Target, a DUF4376 domain-containing protein (possibly a single domain of it): MPSLSKHDPLAIMPATAENITKVADVMQSMLITSKGSLRYTAEDERRMNAILRTLTPGDSTSTTAWKMADNSFVTLTFEELRDLMTEADSLAGPRIVSVFSRAQMLKGKLEAGERVTMRDIASEAWS

Starting nanobody, numbered sequentially along the chain: QVQLQESGGGLVQPGGSLRLSCAASGTLSLIGELGWYRQAPGKERELVASILPANFTAYAESVEGRFTISRDNVKNTLYLQMNSLKPEDTAMYYCRDKESGSWGQGTQVTVSS

Folding the sequences together gives this model.
């Protein structure tokens, strides 16, 4: 592994309330599922439901490919897609609450005159 | 798993421009930090530009206003537009997808009169 400089431009770049809101909007739709990281917006749910209707239950050759948030693809049967959607539905509420809570905490820091940086809202900060 | 390949480096005069490209064998992360780093001989590899979720960008002070990081999700490619190049920009340039932890092989940029 190369030796990396400790200088981090994101750690010195101030974040604004708008930055926090926009990043939070992206991150609240990102779920950690049994199949991996999944982006699960309302539009994604709608598309999954439409695809589910095209698949034949019980047929292992009737499949679809879905791109996961880490850029991998998973091949899913009817049952696997249905199960993934059920899992995602159960995760989505808690994720939205968690991301909103952190976003409000960071905005509160800004209102109190405390420093919030772009590193504080990078994707690893919302796990 | 993701293989990264940089291109676009070369020899250029001070004040010139270059556009670096980083092609990926897999899809570049949609939510992870993507970045360009550089390493001059005898120095540590340093972050020069990052792109974050919601398309926010950050730059090292030494390149701010001269370099622009961008991505093309259709071509699955990360770019670094380098303008007003200076001799101190001479280095091997690497792209990184921080989600996968992958590094490219590097592309040499040499700025010399």
């Amino acid at each position: 592994m190369p030796s990396l400089s400790k200088h981090d431009p994101l750690a010195i770049m101030p974040a604004t309330a708008e930055n926090i809101t926009k990043v939070a909007d992206v991150m609240q739709s990102m779920l950690i599922t049994s199949k991996g990281s999944l982006r699960y917006t309302a539009e994604d749910e709608r598309r999954m439901n439409a695809i589910l209707r095209t698949l034949t239950p019980g047929d292992s050759t009737s499949t679809t490919a879905w791109k996961m948030a880490d850029n991998s693809f998973v091949t899913l049967t009817f049952e696997e897609l249905r199960d993934l959607m059920t899992e995602a539905d159960s995760l989505a509420g808690p994720r939205i609450v968690s991301v909103f809570s952190r976003a409000q905490m960071l905005k509160g820091k800004l209102e109190a005159g405390e420093r919030v940086t772009m590193r504080d809202i990078a994707s690893e900060a919302w796990s | 798993q993701v293989q990264l390949q940089e291109s676009g480096g070369g020899l250029v005069q001070p004040g010139g421009s270059l556009r670096l490209s980083c092609a990926a064998s897999g899809t570049l992360s949609l939510i992870g930090e993507l970045g360009w780093y550089r390493q001059a001989p005898g120095k540590e590899r340093e972050l020069v530009a990052s792109i974050l979720p919601a398309n926010f960008t950050a730059y090292a002070e030494s390149v701010e206003g001269r370099f622009t990081i961008s991505r093309d999700n259709v071509k699955n490619t990360l770019y670094l537009q380098m303008n007003s190049l200076k001799p101190e920009d001479t280095a091997m340039y690497y792209c990184r997808d921080k989600e996968s932890g992958s590094w490219g092989q590097g592309t040499q940029v040499t700025v010399s009169s």

Structures and outcomes alike were computed rather than measured, with each effect read from a comparison of predicted interfaces.

## Variant 1: T57->K

Binder T57, in CDR2, only grazed target M13. With lysine there, the variant was neither a better nor a poorer predicted binder than the starting design, which was kept. K57 grazed M13 too, and binder P53 picked up target V23. Position 57 probably lay too far out for added length or charge to matter.

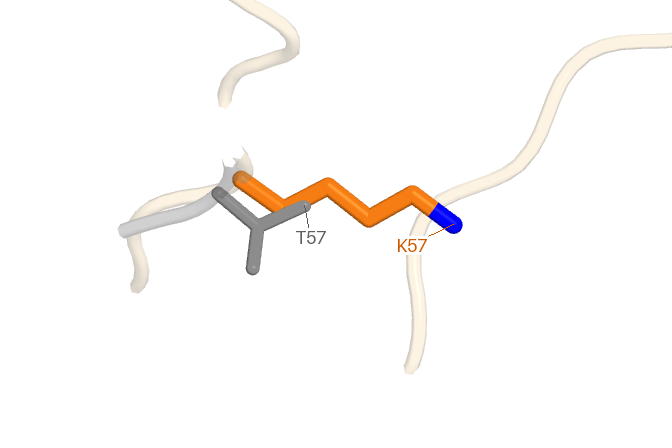
T57->K, with the old side chain gray, the new one orange, and no target residue (blue in close-ups) near enough to draw. Only one of the repeated predictions is pictured each time, with dashes for its possible hydrogen bonds; the text follows the consensus of the predictions, so the two can differ.

## Variant 2: L52->Q

In CDR2, binder L52 rested against target L10 and M118. Glutamine made a far poorer predicted binder and was dropped. The variant had no reliable pose, so its contacts could not be read. A polar amide was probably a bad match for the two greasy side chains that leucine had covered.

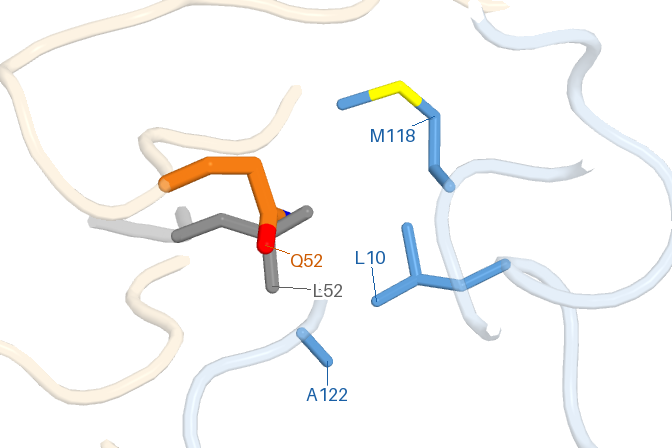
L52->Q beside target L10, M118 and A122.

## Variant 3: I31->L

Binder I31, in CDR1, lay against target M30 and hydrogen-bonded through the backbone to target S123. The leucine variant was a better predicted binder and became the best design so far. L31 kept both interactions and reached target M27, while binder L30 also settled against M30. Moving the side-chain branch may have eased the fit of the loop in this design, although the extra contacts did not establish a cause.

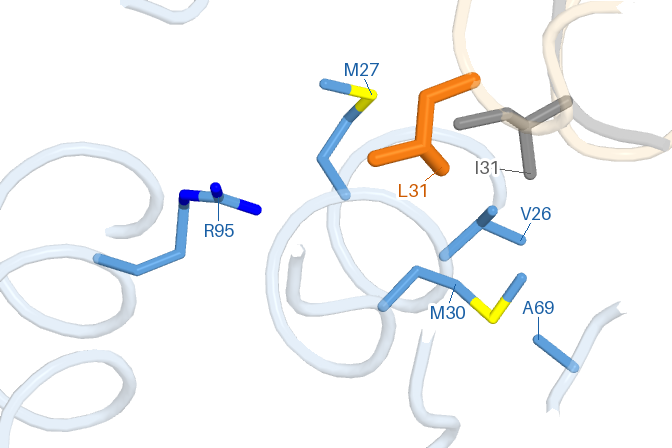
I31->L with target V26, M27, M30, A69 and R95.

## Variant 4: K98->E

Binder K98, in CDR3, formed a salt bridge with target E124 while sitting near the like-charged target R119. Reversing its charge gave a far poorer predicted binder, and lysine stayed. E98 held no consistent target contact. In CDR1, binder L30 lost target M30 and A69, and L31 lost M27. Any relief from repulsion by R119 was apparently outweighed, perhaps because glutamate placed a negative charge near E124.

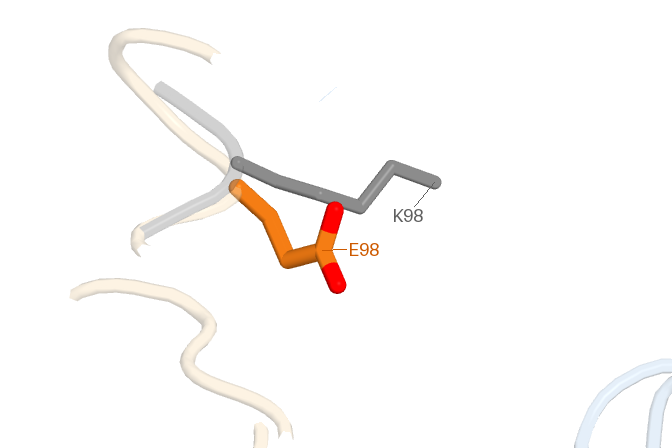
K98->E, with the old binder laid onto the new pose and no target residue close enough to draw.

## Variant 5: F56->I

The ring of binder F56, in CDR2, contacted target N19, K22, V23 and M118. Isoleucine yielded a better predicted binder, so the mutation joined L31 in the best design so far. I56 touched the same residues. Binder P53 gained target V23 and S123, and binder A58 gained M13, although binder L30 lost D70. The smaller hydrophobic side chain plausibly let CDR2 sit closer to the target helices.

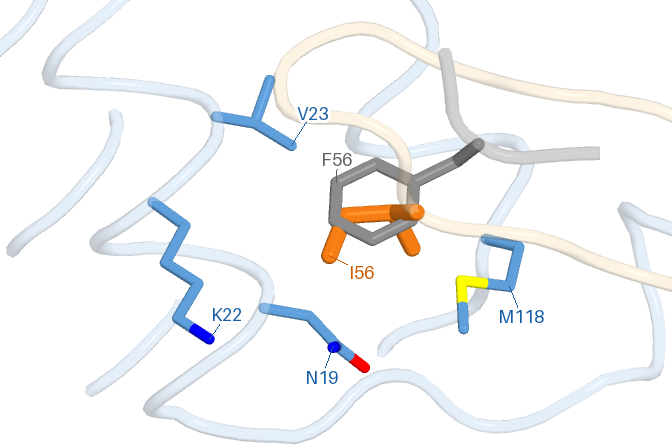
F56->I among target N19, K22, V23 and M118.

## Variant 6: Y59->F

Binder Y59, in CDR2, brushed target P9 and M13. Removing its hydroxyl left an equally good predicted binder, and the mutation was not adopted. F59 made the same faint contacts, suggesting that the hydroxyl contributed little.

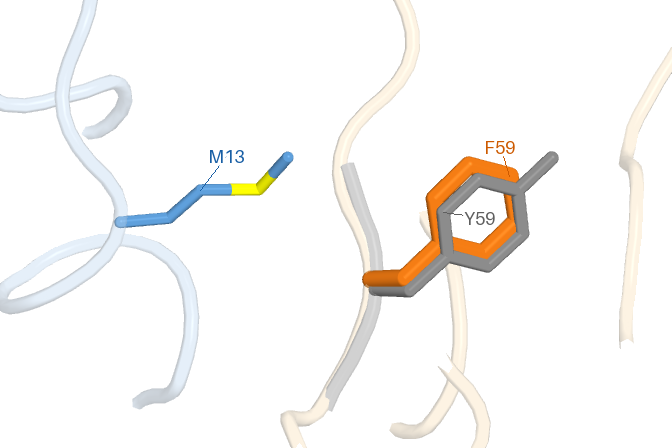
Y59->F near target M13.

## Variant 7: K98->E

The charge reversal was next applied to the design carrying I56, where binder K98 still paired with target E124 and lay near R119. This variant was a much poorer predicted binder and was discarded. No dependable pose emerged. The altered CDR2 apparently could not compensate for an acidic residue in place of the lysine.

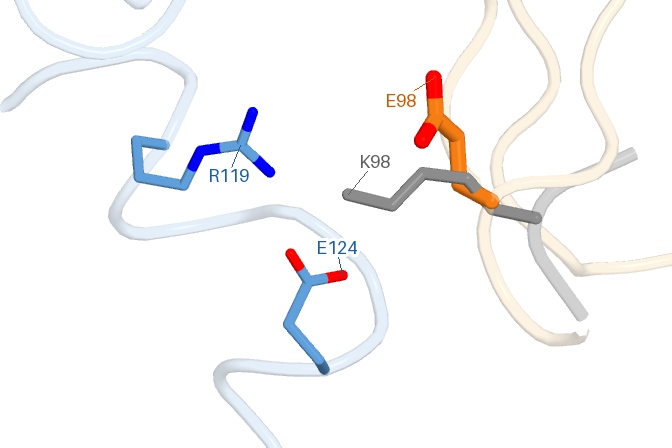
K98->E with target R119 and E124.

## Variant 8: E33->F

In CDR1, binder E33 made a salt bridge to target R119, close to the similarly charged target E124. A far poorer predicted binder resulted from phenylalanine, so glutamate remained. The variant could not be placed on the target with confidence. Losing the salt bridge, forcing a bulky ring among charged side chains, or both could have been responsible.

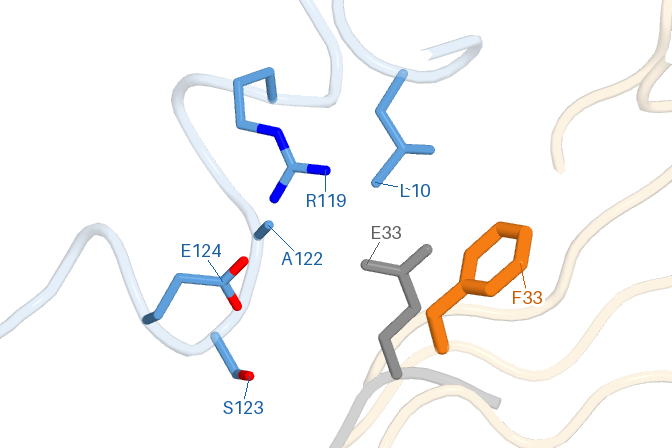
E33->F with target L10, R119, A122, S123 and E124.

## Variant 9: K98->F

Binder K98, bridged to target E124 and close to R119, was exchanged for an uncharged aromatic residue. The variant was a far poorer predicted binder and was set aside. Its pose was too uncertain to interpret. Since phenylalanine carried no negative charge, repulsion from E124 could not explain every loss here, and lysine itself seemed to supply something useful.

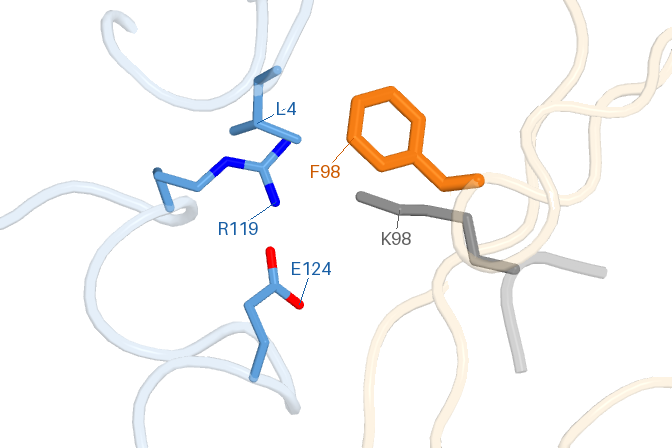
K98->F with target L4, R119 and E124.

## Variant 10: L31->I

This mutation restored the starting residue at binder position 31, where leucine now touched target M30 and kept the backbone hydrogen bond to S123. As a predicted binder, the variant was about level with the best design so far, which retained L31. I31 lay against target V26, M27 and M30 without the hydrogen bond. Leucine's earlier advantage did not reappear alongside I56, so it may have depended on the rest of the interface.

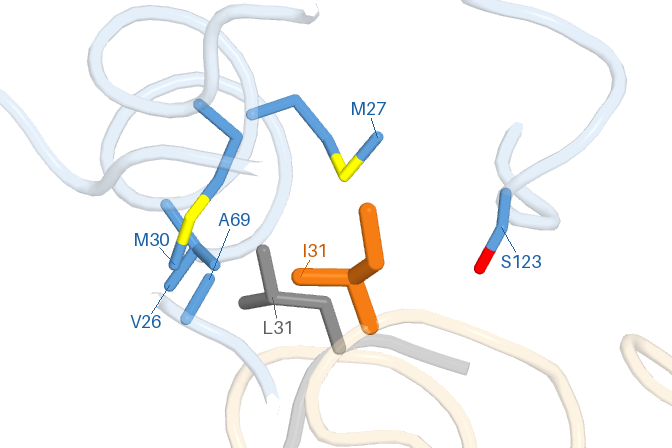
L31->I with target V26, M27, M30, A69 and S123.

## Variant 11: L31->Q

Binder L31, with its contact to target M30 and backbone bond to S123, was replaced by polar glutamine. This made neither a better nor a poorer predicted binder, and leucine was kept. Q31 touched target V26 and M30 but lacked the hydrogen bond, while binder P53 gained target A122. The site may have been open enough for glutamine's methylene groups to meet the target while its amide stayed solvated.

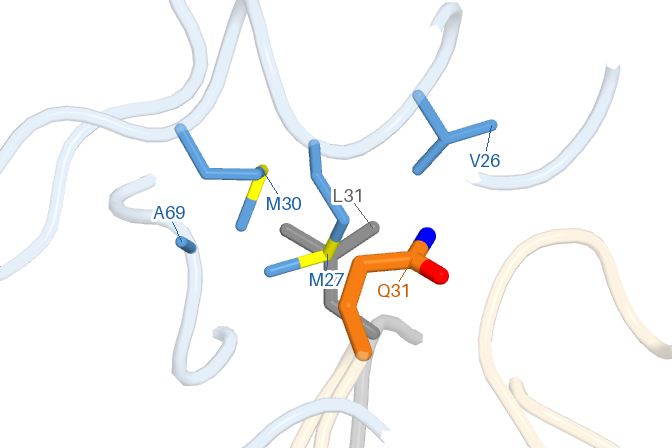
L31->Q with target V26, M27, M30 and A69.

## Variant 12: P53->I

Binder P53, in CDR2, sat against target V23, V26, M27 and S123. The isoleucine variant was a comparable predicted binder and was not carried forward. I53 kept those partners. Binder L47 gained target M13 and binder A54 gained V26, while framework E44 lost target S3, L4 and S5. The proline ring therefore seemed dispensable, but extra hydrophobic bulk brought no net benefit.

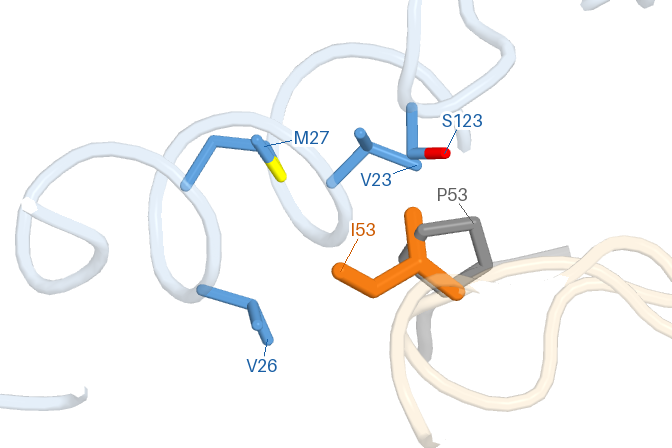
P53->I against target V23, V26, M27 and S123.

## Variant 13: L28->Y

In CDR1, binder L28 made only glancing contact with target N71. Tyrosine produced a poorer predicted binder and was rejected. Y28 found no stable partner, binder L31 lost both target M30 and its bond to S123, and binder S50 lost target L10. The larger ring may have disturbed the loop or its placement, which would explain how a peripheral residue affected contacts elsewhere.

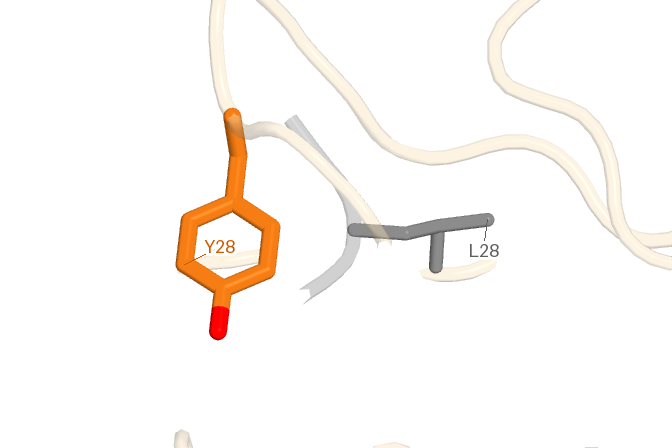
L28->Y, with the old binder superimposed on the new pose and no target residue within drawing range.

## Variant 14: P53->A

Binder P53, still against target V23, V26, M27 and S123, was trimmed to alanine. The result was a better predicted binder, and A53 joined L31 and I56 in the best design so far. A53 only skimmed V23, M27 and S123. Binder E33 gained target L10 and binder A54 gained V26, while framework Y37 lost target L4, and E44 lost S3 and L4. A smaller residue may have let the loops seat more comfortably. The contacts did not fully explain the gain, since A54 had also reached V26 in the isoleucine variant.

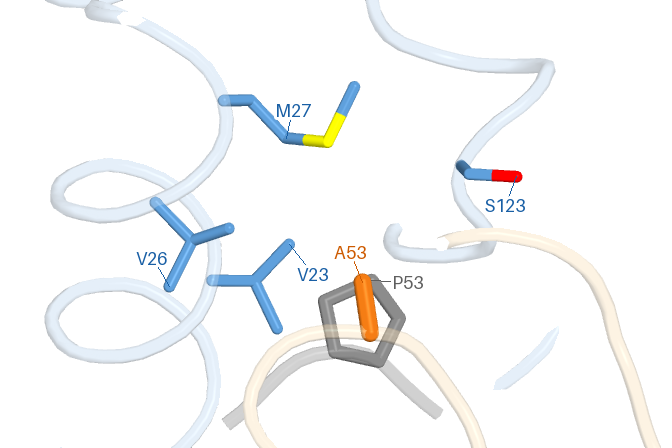
P53->A with target V23, V26, M27 and S123.

## Variant 15: K98->E

In the design carrying A53, binder K98 remained near target R119 but no longer showed a salt bridge to E124. Glutamate nevertheless gave a far poorer predicted binder and was not kept. E98 had no lasting target contact. Binder L30 gained a backbone hydrogen bond with target A69 and binder L52 gained I121, while binder E33 lost L10. A single salt bridge thus seemed insufficient to explain lysine's value. Its charge may also have offset the nearby acidic groups of target E124 and binder E33.

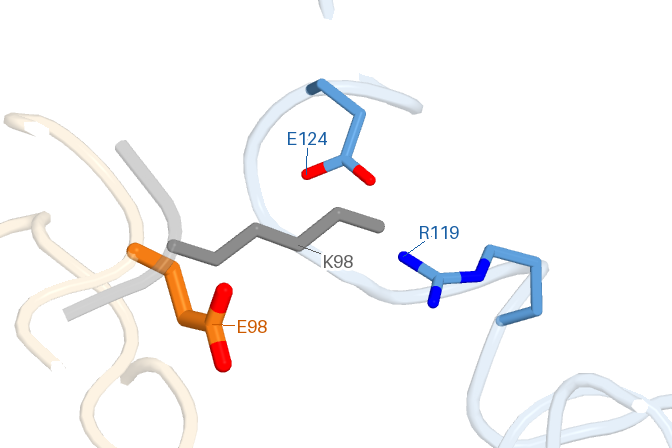
K98->E alongside target R119 and E124.

## Variant 16: T57->K

Binder T57 now lay at the fringe of target M118. Lysine left the design about as good a predicted binder as before, so threonine stayed. K57 was just as marginal a contact, and binder E33 no longer sat close to target E124. Position 57 again appeared to contribute little.

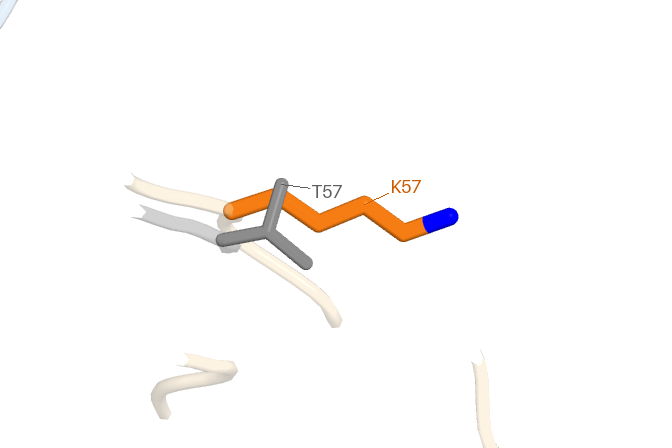
T57->K, with no target residue near enough to be shown.

## Variant 17: A54->G

The methyl group of binder A54, in CDR2, nestled against target K22, V23 and V26. Without it the variant was a poorer predicted binder, and alanine was retained. G54 merely brushed K22 and V26. Binder E33 lost target L10 and binder L52 lost M118, although framework Y37 and E44 regained contacts near the target's N-terminus. The methyl probably filled a small hydrophobic space, and glycine may also have loosened the loop.

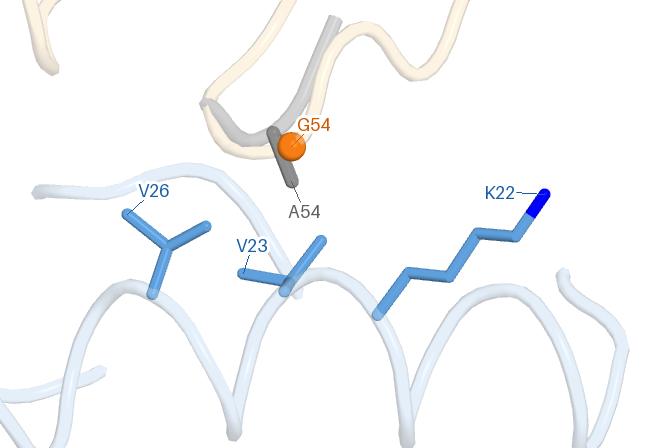
A54->G with target K22, V23 and V26.

## Variant 18: K98->R

Binder K98, near target R119, was changed to the other strongly basic residue. The two designs were similarly good predicted binders, and the lysine version was kept. R98 also lay near R119. Set against glutamate and phenylalanine, this suggested that a long, positively charged side chain suited the position despite the neighboring like charge.

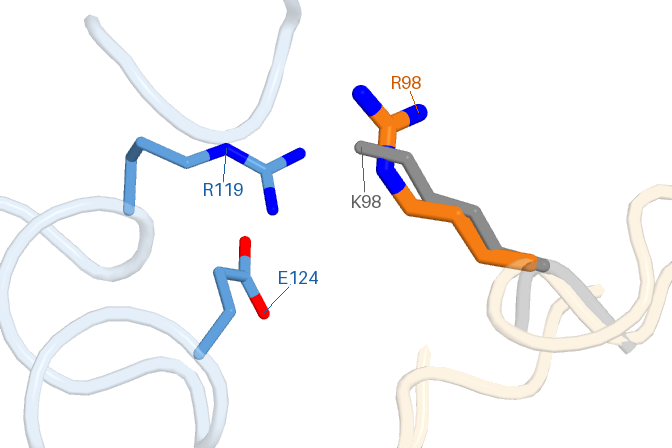
K98->R with target R119 and E124.

## Variant 19: Y59->F

Binder Y59 was now in light contact with target M13 alone. Phenylalanine gave an essentially equivalent predicted binder and was not adopted. F59 touched M13 just as lightly, again implying little role for the hydroxyl.

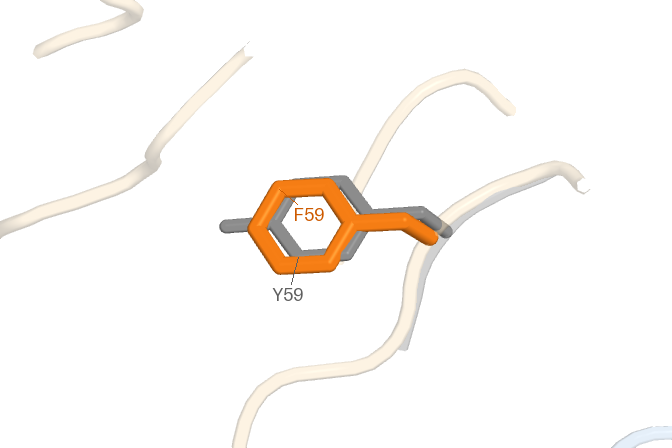
Y59->F, with no target residue close enough to appear.

## The best design overall

The best design carried I31->L/P53->A/F56->I. It was a far better predicted binder than the start, with moderate confidence in its modelled interface.

Its sequence: QVQLQESGGGLVQPGGSLRLSCAASGTLSLLGELGWYRQAPGKERELVASILAANITAYAESVEGRFTISRDNVKNTLYLQMNSLKPEDTAMYYCRDKESGSWGQGTQVTVSS

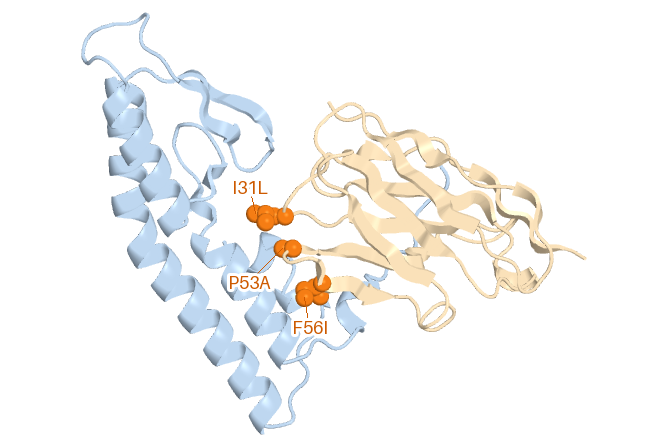
The final complex, with the target pale blue, the binder pale orange and the side chains changed from the start as orange spheres.

## What this target wants from a binder

The predictions favored compact, nonpolar CDR2 side chains against the target helices. These were leucine at binder position 52 against target M118, alanine at 54 against K22, V23 and V26, and isoleucine at 56 against N19, K22, V23 and M118. Alanine was also preferred at 53, despite making less contact itself. Smaller was not always better, as glycine at 54 showed.

At the target's R119 and E124, the predictions favored glutamate at binder position 33, bridging to R119, together with lysine or arginine at 98. Binder L31 covered target M27 and M30, but isoleucine and glutamine did about as well there once I56 was present. Positions 57 and 59 were indifferent to the mutations tried. Framework Q39, R45, L47 and W103 met the target's N-terminal stretch in the final model, but their preferences were untested.

The substitutions to avoid, on these predictions, were glutamine at binder position 52, phenylalanine at 33, and glutamate or phenylalanine at 98, with smaller penalties for tyrosine at 28 and glycine at 54.